# Side-chain swaps in a minibinder against an M23 family metallopeptidase

The target is an M23 family metallopeptidase from Micrococcales.

Target sequence: MRNVWRAVAAFVMAASGAFGGGAAGPGSSTTAPATGFGWPLQPKPAVLRGFEPPPQPWAAGHRGVDLSATVGQPVLAAGAGTVSFSGVIAGRGVLAIQHADGRRTTYEPVTDRDPKGTVESRGDRLGSVEAGTHCGSQPCLHWGLLVGPDEYRDPLKLVEVRRVRLLPLG

Starting binder sequence: MVDFKDFFVGMELVLDYEEGFETFEDYEKAVKSVLKEVGDYVLTEEQIKKIEKYYNENKKKGKWTLSKLSEFVVKVVNN

Predicted structure:
């Protein structure tokens, strides 16, 4: 079952916008994303599995992205907000931030977590990457973006660096 | 009393991370884990049967949403 998702993730990652290679700098802070969000890990992590929206609300899919990490690595607030959830579910630490624009970002598995109600600035430490098996033997952080109740979107859109191009058609 | 907002957010975080709730067994495990975390609550067998019936009915009718099922769970627990 899990092997099927690797093929889908590879296709999604190929569509990610870093292919102008030299055009997108590494996750360096020299160019802030237009969204006021940044990566939840430093240095800029590899994306191990991309966003794969499920065909039905209950169905299998990937409702966030999996980012390469090391156990104990600081997990950083992707944007300013307030911790809206911090607890242990199914034996793993989980944290969510409510942002002023109505969206939420999610982080799991995370240990040594800031408590619910903590006010965070972008880049503040939320906790540490927890050991887990979500990505097999490779430690990872599952990072999610919610734009409404049970309404998931690709969090990579928060950190894509894009150039606005005027395309002269004539 | 279990707070709906806390329960619903917990369910979103499970669904966010997991491979979905394709069976009631998967959904039930998530519900139990979240109720323990947000309310230190353990479902009775009668409550589980009510929740299972509601899960199956809404899935069959194409009316399954996480919020609708979560509202029902909290209603069952807080009665």
């Amino acid at each position: 079952m899990r092997n099927v998702w690797r093929a889908v993730a590879a296709f999604v990652m190929a569509a990610s916008g870093a292919f102008g290679g030299g055009a997108a700098g590494p996750g360096s802070s020299t160019t802030a994303p237009a969204t006021g969000f940044g990566w939840p890990l430093q240095p800029k992590p590899a994306v191990l599995r991309g966003f794969e929206p499920p065909p039905q609300p209950w169905a299998a899919g990937h409702r966030g992205v999996d980012l390469s990490a090391t156990v104990g690595q600081p997990v950083l607030a992707a944007g300013a907000g307030t911790v809206s959830f911090s607890g242990v579910i199914a034996g793993r630490g989980v944290l969510a931030i409510q942002h002023a624009d109505g969206r939420r970002t999610t982080y799991e598995p995370v240990t040594d977590r800031d408590p619910k109600g903590t006010v965070e600035s972008r880049g503040d430490r939320l906790g540490s990457v927890e050991a887990g098996t979500h990505c097999g033997s490779q430690p990872c952080l599952h990072w999610g973006l919610l734009v409404g109740p049970d309404e998931y979107r690709d969090p990579l859109k928060l950190v894509e660096v894009r150039r606005v191009r005027l395309l002269p058609l004539g | 009393m279990v707070d709906f907002k806390d329960f619903f957010v917990g369910m979103e975080l499970v669904l966010d991370y997991e491979e979905g709730f394709e069976t009631f067994e998967d959904y039930e495990k998530a519900v139990k884990s979240v109720l323990k975390e947000v309310g230190d609550y353990v479902l009775t067998e009668e409550q589980i049967k009510k929740i299972e019936k509601y899960y199956n009915e809404n899935k069959k009718k194409g009316k399954w949403t996480l919020s609708k099922l979560s509202e029902f769970v909290v209603k069952v627990v807080n009665n």

All structures and changes in binding described here are computational predictions, not measurements.

1. The starting binder is the first template, the running best against which a design is compared. Tyr17Leu replaces a first-helix ring lying against target Arg92, Glu108, His134 and His142. The predicted verdict is a loss, and the swap is dropped. Leucine reaches the same residues, so the contacts alone do not explain the result.

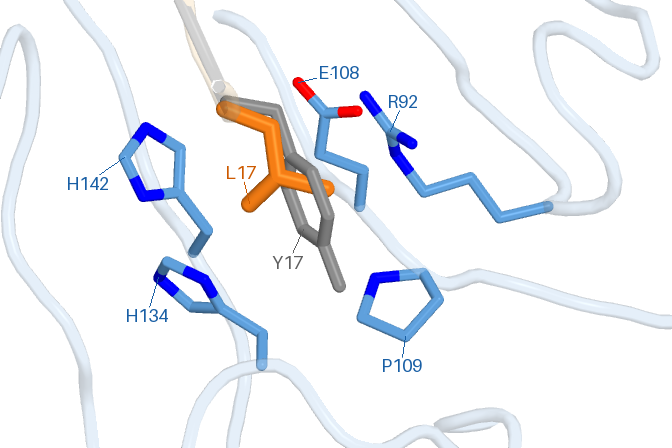
Tyr17Leu beside target Arg92, Glu108, His134 and His142, with the old side chain gray, the new one orange and target residues blue. Throughout, dashed lines are the polar contacts of just the one model drawn; the discussion ignores those that don't recur across predictions.

2. This design combines Glu12Asp, Leu13Asp and Glu18Ser. In the template, Glu12 pairs with target Arg104, Leu13 rests on target Phe85, Val94 and Thr106, and Glu18 pairs with target Arg92. Together the swaps compromise the predicted affinity and are discarded. The shorter Asp12 loses its salt bridge, and Ser18 has no steady partner. Asp13 pairs with Arg92 but sits near the target's acidic Glu108, probably a poor exchange for hydrophobic contact.

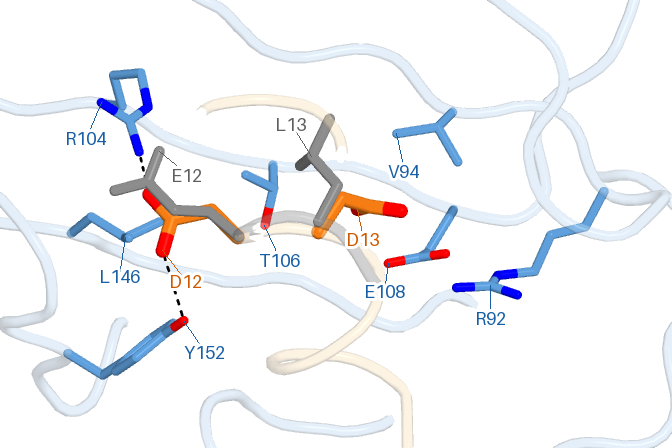
Leu13Asp and Glu12Asp with target Arg92, Val94, Arg104 and Glu108.

3. Asp16Arg, Gly20Leu and Glu22Met come next. Asp16 hydrogen-bonds to target Thr106 and His142, close to Glu108, while Gly20 skirts and Glu22 contacts the target's Trp58–Ala60 loop. With these swaps the binder is expected to bind far worse, so the template stands. Arg16 forms a salt bridge with Glu108, but Met22 loses the hydrogen bond to Ala60, and binder Glu19 and Phe21 lose their bonds to the target. The disturbed binder loop may outweigh the new charge pair.

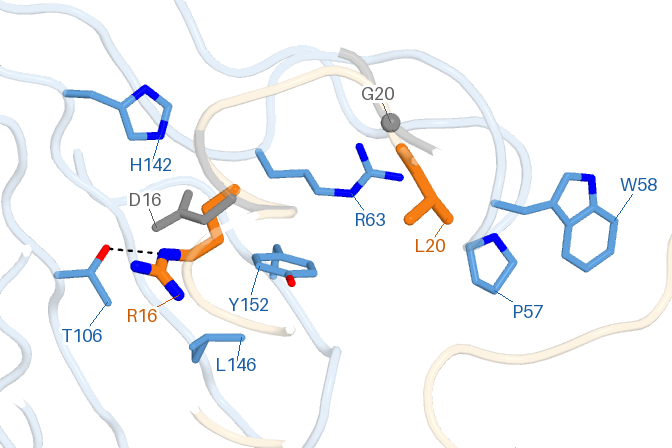
Asp16Arg and Gly20Leu with target Trp58, Arg63, Thr106 and His142.

4. Tyr17Asp, Glu19Asp and Trp64Phe alter the ring beside the target histidines, a salt bridge to target Arg49, and a contact with target Pro57 and Trp58. The design should come out behind the template, which is retained. Asp17 bonds to target Arg92 and His134 but leaves His142 and brings its charge near Glu108. Asp19 no longer reaches Arg49, and Phe64 only grazes Trp58. Any of these changes could contribute.

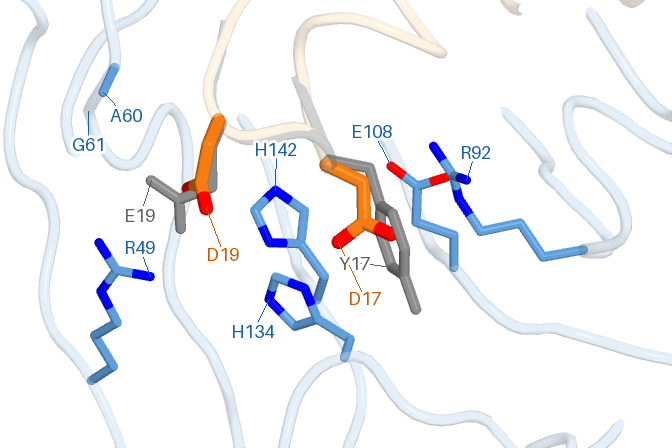
Tyr17Asp and Glu19Asp with target Arg49, Arg92, Glu108 and His134.

5. Asp16Ser, Glu18Asp and Glu19Gly replace acidic residues lying near target Glu108, Arg92 and Arg49, respectively. Predicted engagement with the target intensifies greatly, and this design becomes the template. Ser16 hydrogen-bonds to target His142 and the Arg63 backbone, while Asp18 keeps the salt bridge to Arg92. Gly19 gives up Arg49, but its backbone bonds to target Gly61 and Arg63. Relief of repulsion at Glu108 and a closer-fitting loop are plausible causes, although no swap is isolated.

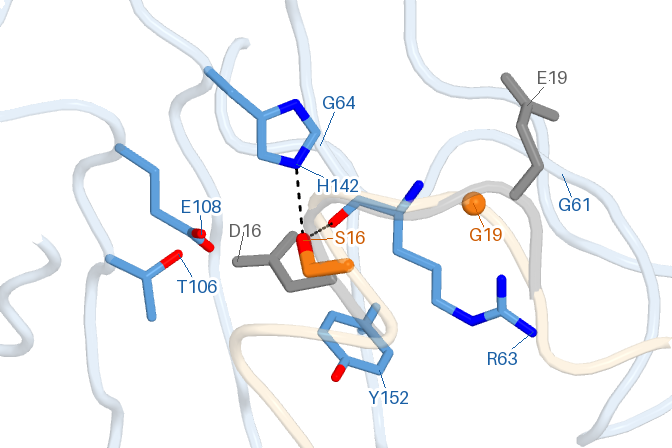
Asp16Ser and Glu19Gly with target Gly61, Arg63, Glu108 and His142.

6. Val14Gln, Ser16Asp and Gly20Tyr change a contact with target Ile89, the serine bonded to target Arg63 and His142, and the glycine beside the target loop. The computed verdict is a large loss, and none is kept. Gln14 still meets Ile89, and Tyr20 lies against target Ala59 and Ala60. Asp16 loses the Arg63 backbone bond and again places negative charge near target Glu108. This supports a preference for serine, though bulk at position 20 may also cost.

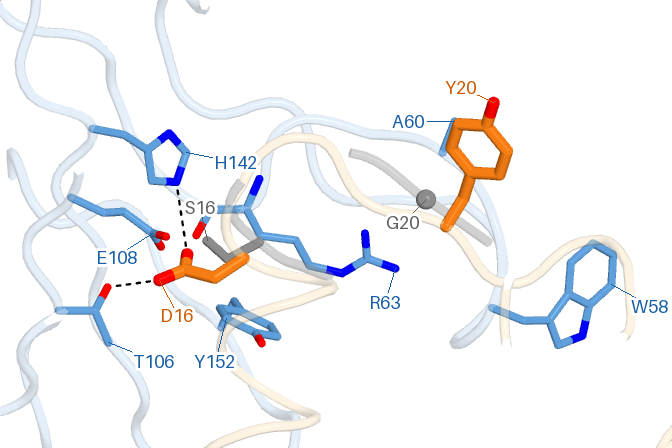
Ser16Asp and Gly20Tyr with target Ala60, Arg63, Glu108 and His142.

7. Leu13Lys, Leu15Phe and Tyr17Phe affect first-helix residues resting on the target's Phe85 patch, Arg63 and histidines, respectively. Their introduction severely compromises the modelled affinity, leaving the template unchanged. Lys13 loses Phe85 and approaches the like charge of target Arg104. Phe15 adds target Trp58 and Tyr152, while Phe17 keeps most ring contacts but loses target Pro109 and a backbone bond to His134. Charge at position 13 is a reasonable suspect, though not the only one.

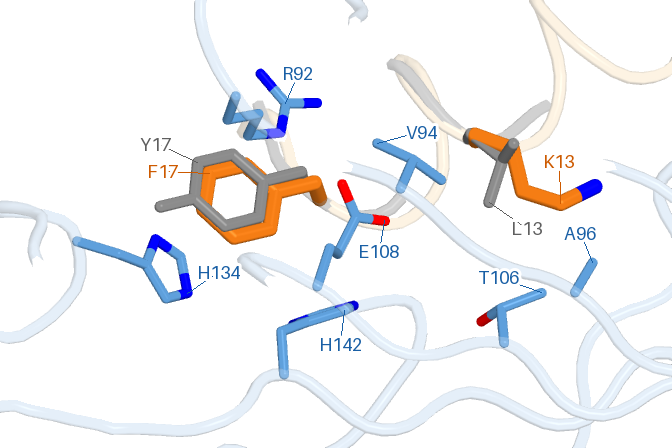
Leu13Lys and Tyr17Phe with target Val94, Thr106, His134 and His142.

8. Val9Ile enlarges a side chain that sits against target Phe85. The binder is predicted to bind about equally well, and the template keeps valine. Isoleucine makes the same contact, suggesting that the site tolerates an extra carbon without rewarding it.

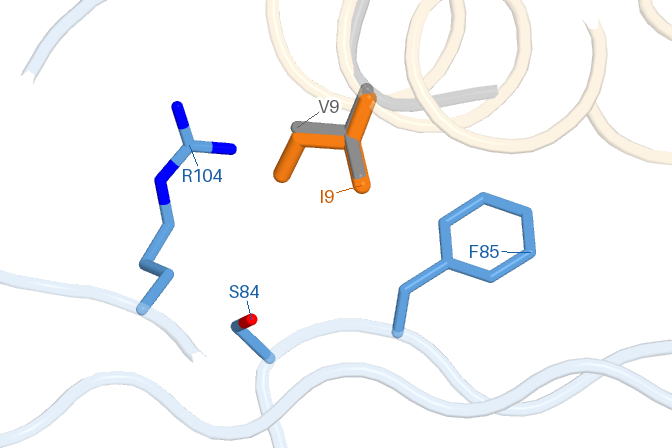
Val9Ile with target Ser84, Phe85 and Arg104.

9. In Gly10Ala, Leu15Tyr and Ser67Thr, the outgoing glycine lies at the edge of target Phe85 and Ile89, the leucine meets target Arg63, and the serine brushes target Pro149. The design should finish far behind the template and is set aside. Ala10 now touches Phe85, and Tyr15 hydrogen-bonds to Arg63 and the target Pro57 backbone. However, binder Leu13 loses target Glu108, and Tyr17 loses its backbone bond to target His134. The added bulk may shift the helix.

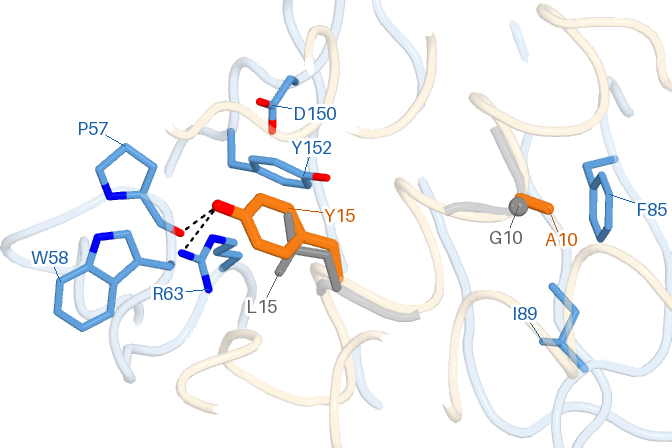
Leu15Tyr and Gly10Ala with target Pro57, Arg63, Phe85 and Tyr152.

10. Glu12Gln neutralizes a residue that pairs with target Arg104, lies against Leu146 and hydrogen-bonds to the Asp150 backbone. Engagement with the target likely intensifies, and the swap enters the template. Gln12 retains Leu146, hydrogen-bonds to Arg104 and now bonds to the target Pro149 backbone. An amide has glutamate's reach, can donate as well as accept hydrogen bonds, and costs less to bury, which may more than repay the lost salt bridge.

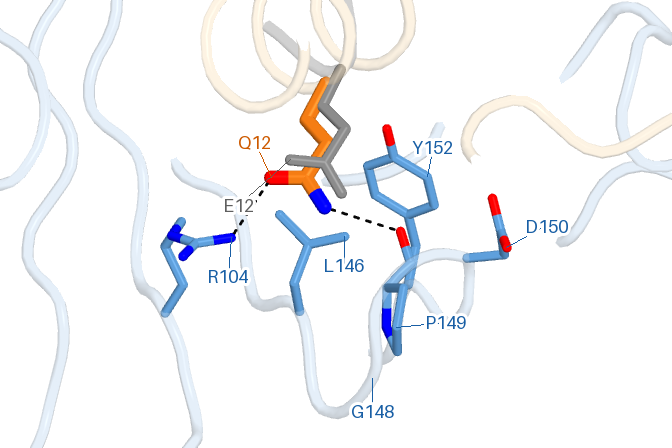
Glu12Gln with target Arg104, Leu146, Pro149 and Asp150.

11. Leu13Glu replaces the leucine nestled among target Phe85, Val94, Thr106 and Glu108. The predicted verdict is a loss, so leucine stays. Glu13 bonds to Thr106 and forms a salt bridge with target Arg104, but it abandons Phe85 and lies near the negative Glu108. Taken with the aspartate and lysine designs, this single swap suggests that the site prefers a hydrophobic side chain to either charge.

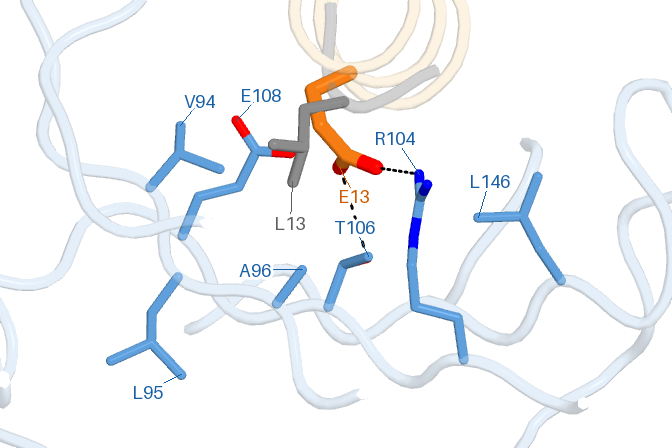
Leu13Glu with target Val94, Arg104, Thr106 and Glu108.

12. Phe8Leu, Val9Ile and Val14Thr change the binder's contacts with target Pro149, with Phe85 and Arg104, and with Ile89, respectively. Predicted affinity is roughly conserved, and the swaps are not adopted. Leu8 and Thr14 largely withdraw from their partners, while Ile9 adds target Ser84. These positions appear forgiving, although small effects could cancel.

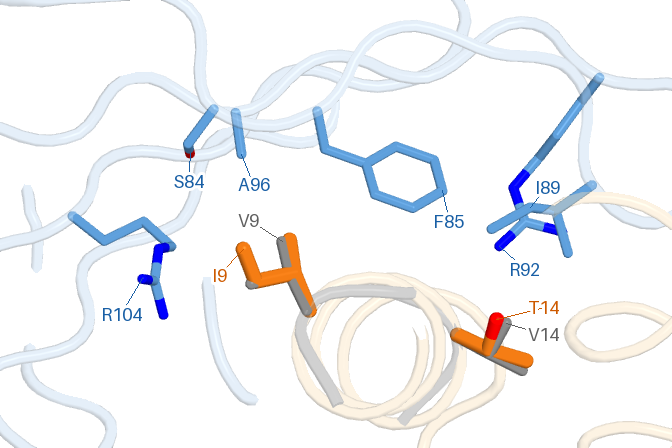
Val9Ile and Val14Thr with target Ser84, Phe85, Ile89 and Arg104.

13. Ser16Tyr, Tyr17Ala and Ser67Met replace the serine bonded to target Arg63 and His142, the ring beside it, and a serine now bonded to target Asp150. The binder is expected to bind far worse, and the template holds. Tyr16 lies against target Arg63, Leu146 and Tyr152 without serine's side-chain hydrogen bonds. Ala17 touches only target Glu108, and Met67 trades Asp150 for Pro149. A ring at position 16 seems not to make up for these losses.

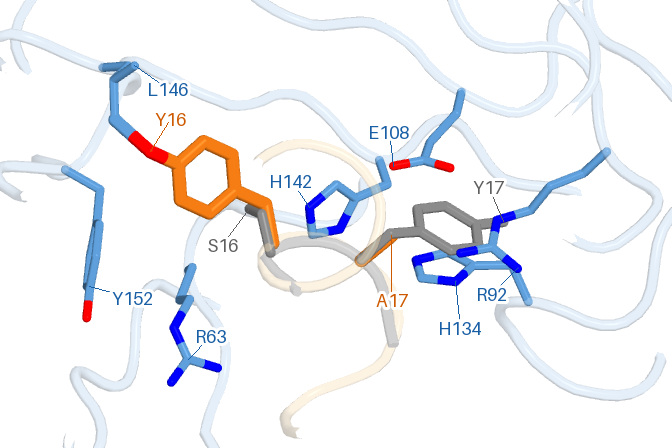
Ser16Tyr and Tyr17Ala with target Arg63, Glu108, His142 and Tyr152, the old binder laid onto the new pose.

14. Lys5Glu reverses a positive charge lying near target Arg104. The design should come out about level with the template, which keeps lysine. Glu5 touches target Val4 and forms no salt bridge with Arg104, so the original repulsion probably matters little.

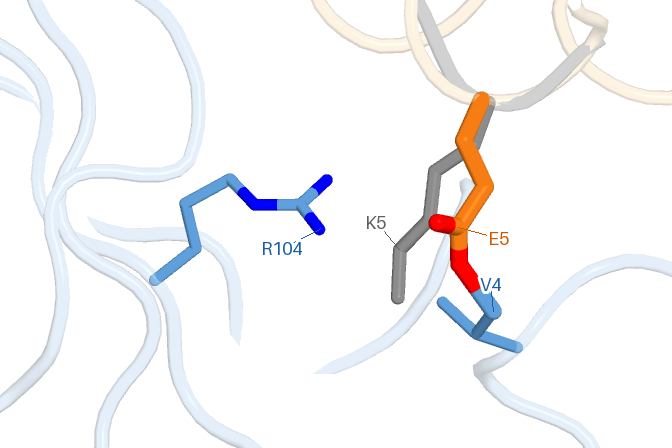
Lys5Glu with target Val4 and Arg104.

15. Glu22Asp shortens a loop residue that lies along target Trp58, Ala59 and Ala60 and hydrogen-bonds to the Ala60 backbone. Predicted engagement remains about steady, and glutamate is retained. Asp22 touches less of the loop but preserves the hydrogen bond, which may be the more useful interaction.

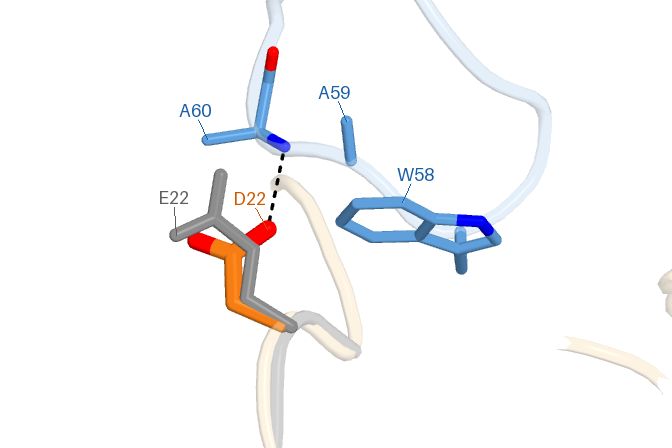
Glu22Asp with target Trp58, Ala59 and Ala60.

The best binder overall is design 10, carrying Glu12Gln, Asp16Ser, Glu18Asp and Glu19Gly. Its interface is modelled with confidence, and it is predicted to bind far better than the starting binder.

Final binder sequence: MVDFKDFFVGMQLVLSYDGGFETFEDYEKAVKSVLKEVGDYVLTEEQIKKIEKYYNENKKKGKWTLSKLSEFVVKVVNN

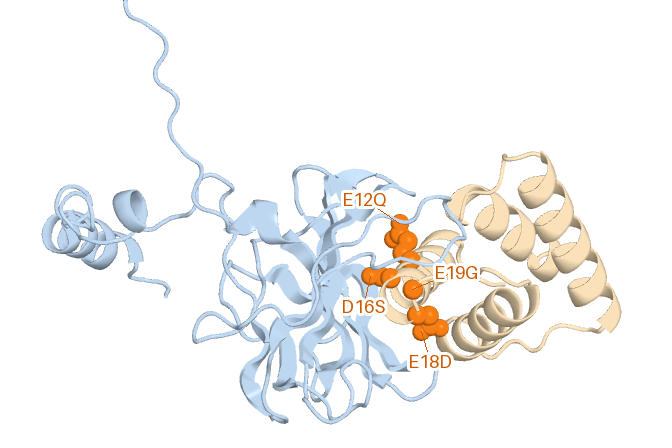
The final complex, with the target pale blue, the binder pale orange and side chains that differ from the start as orange spheres.

The predictions favor an interface carried by the binder's first helix and the loop after it. Single swaps support glutamine over glutamate at position 12 beside target Arg104, hydrophobic leucine at 13 against target Phe85 and Val94, and tyrosine at 17 against target Arg92 and the histidines. Combined swaps point to a small, neutral hydrogen-bonding residue at 16 near target His142, an acid at 18 facing Arg92, and glycine at 19 against target Gly61 and Arg63. Either acid serves at 22, and positions 5, 8, 9 and 14 tolerate some variation.

The predictions argue against charge at 13 and loss of the tyrosine at 17. Less certainly, since these changes occur only in combination, they disfavor charge or bulk at 16, aromatic rings at 15 and large side chains at 20. A new salt bridge does not by itself promise better predicted binding to this target.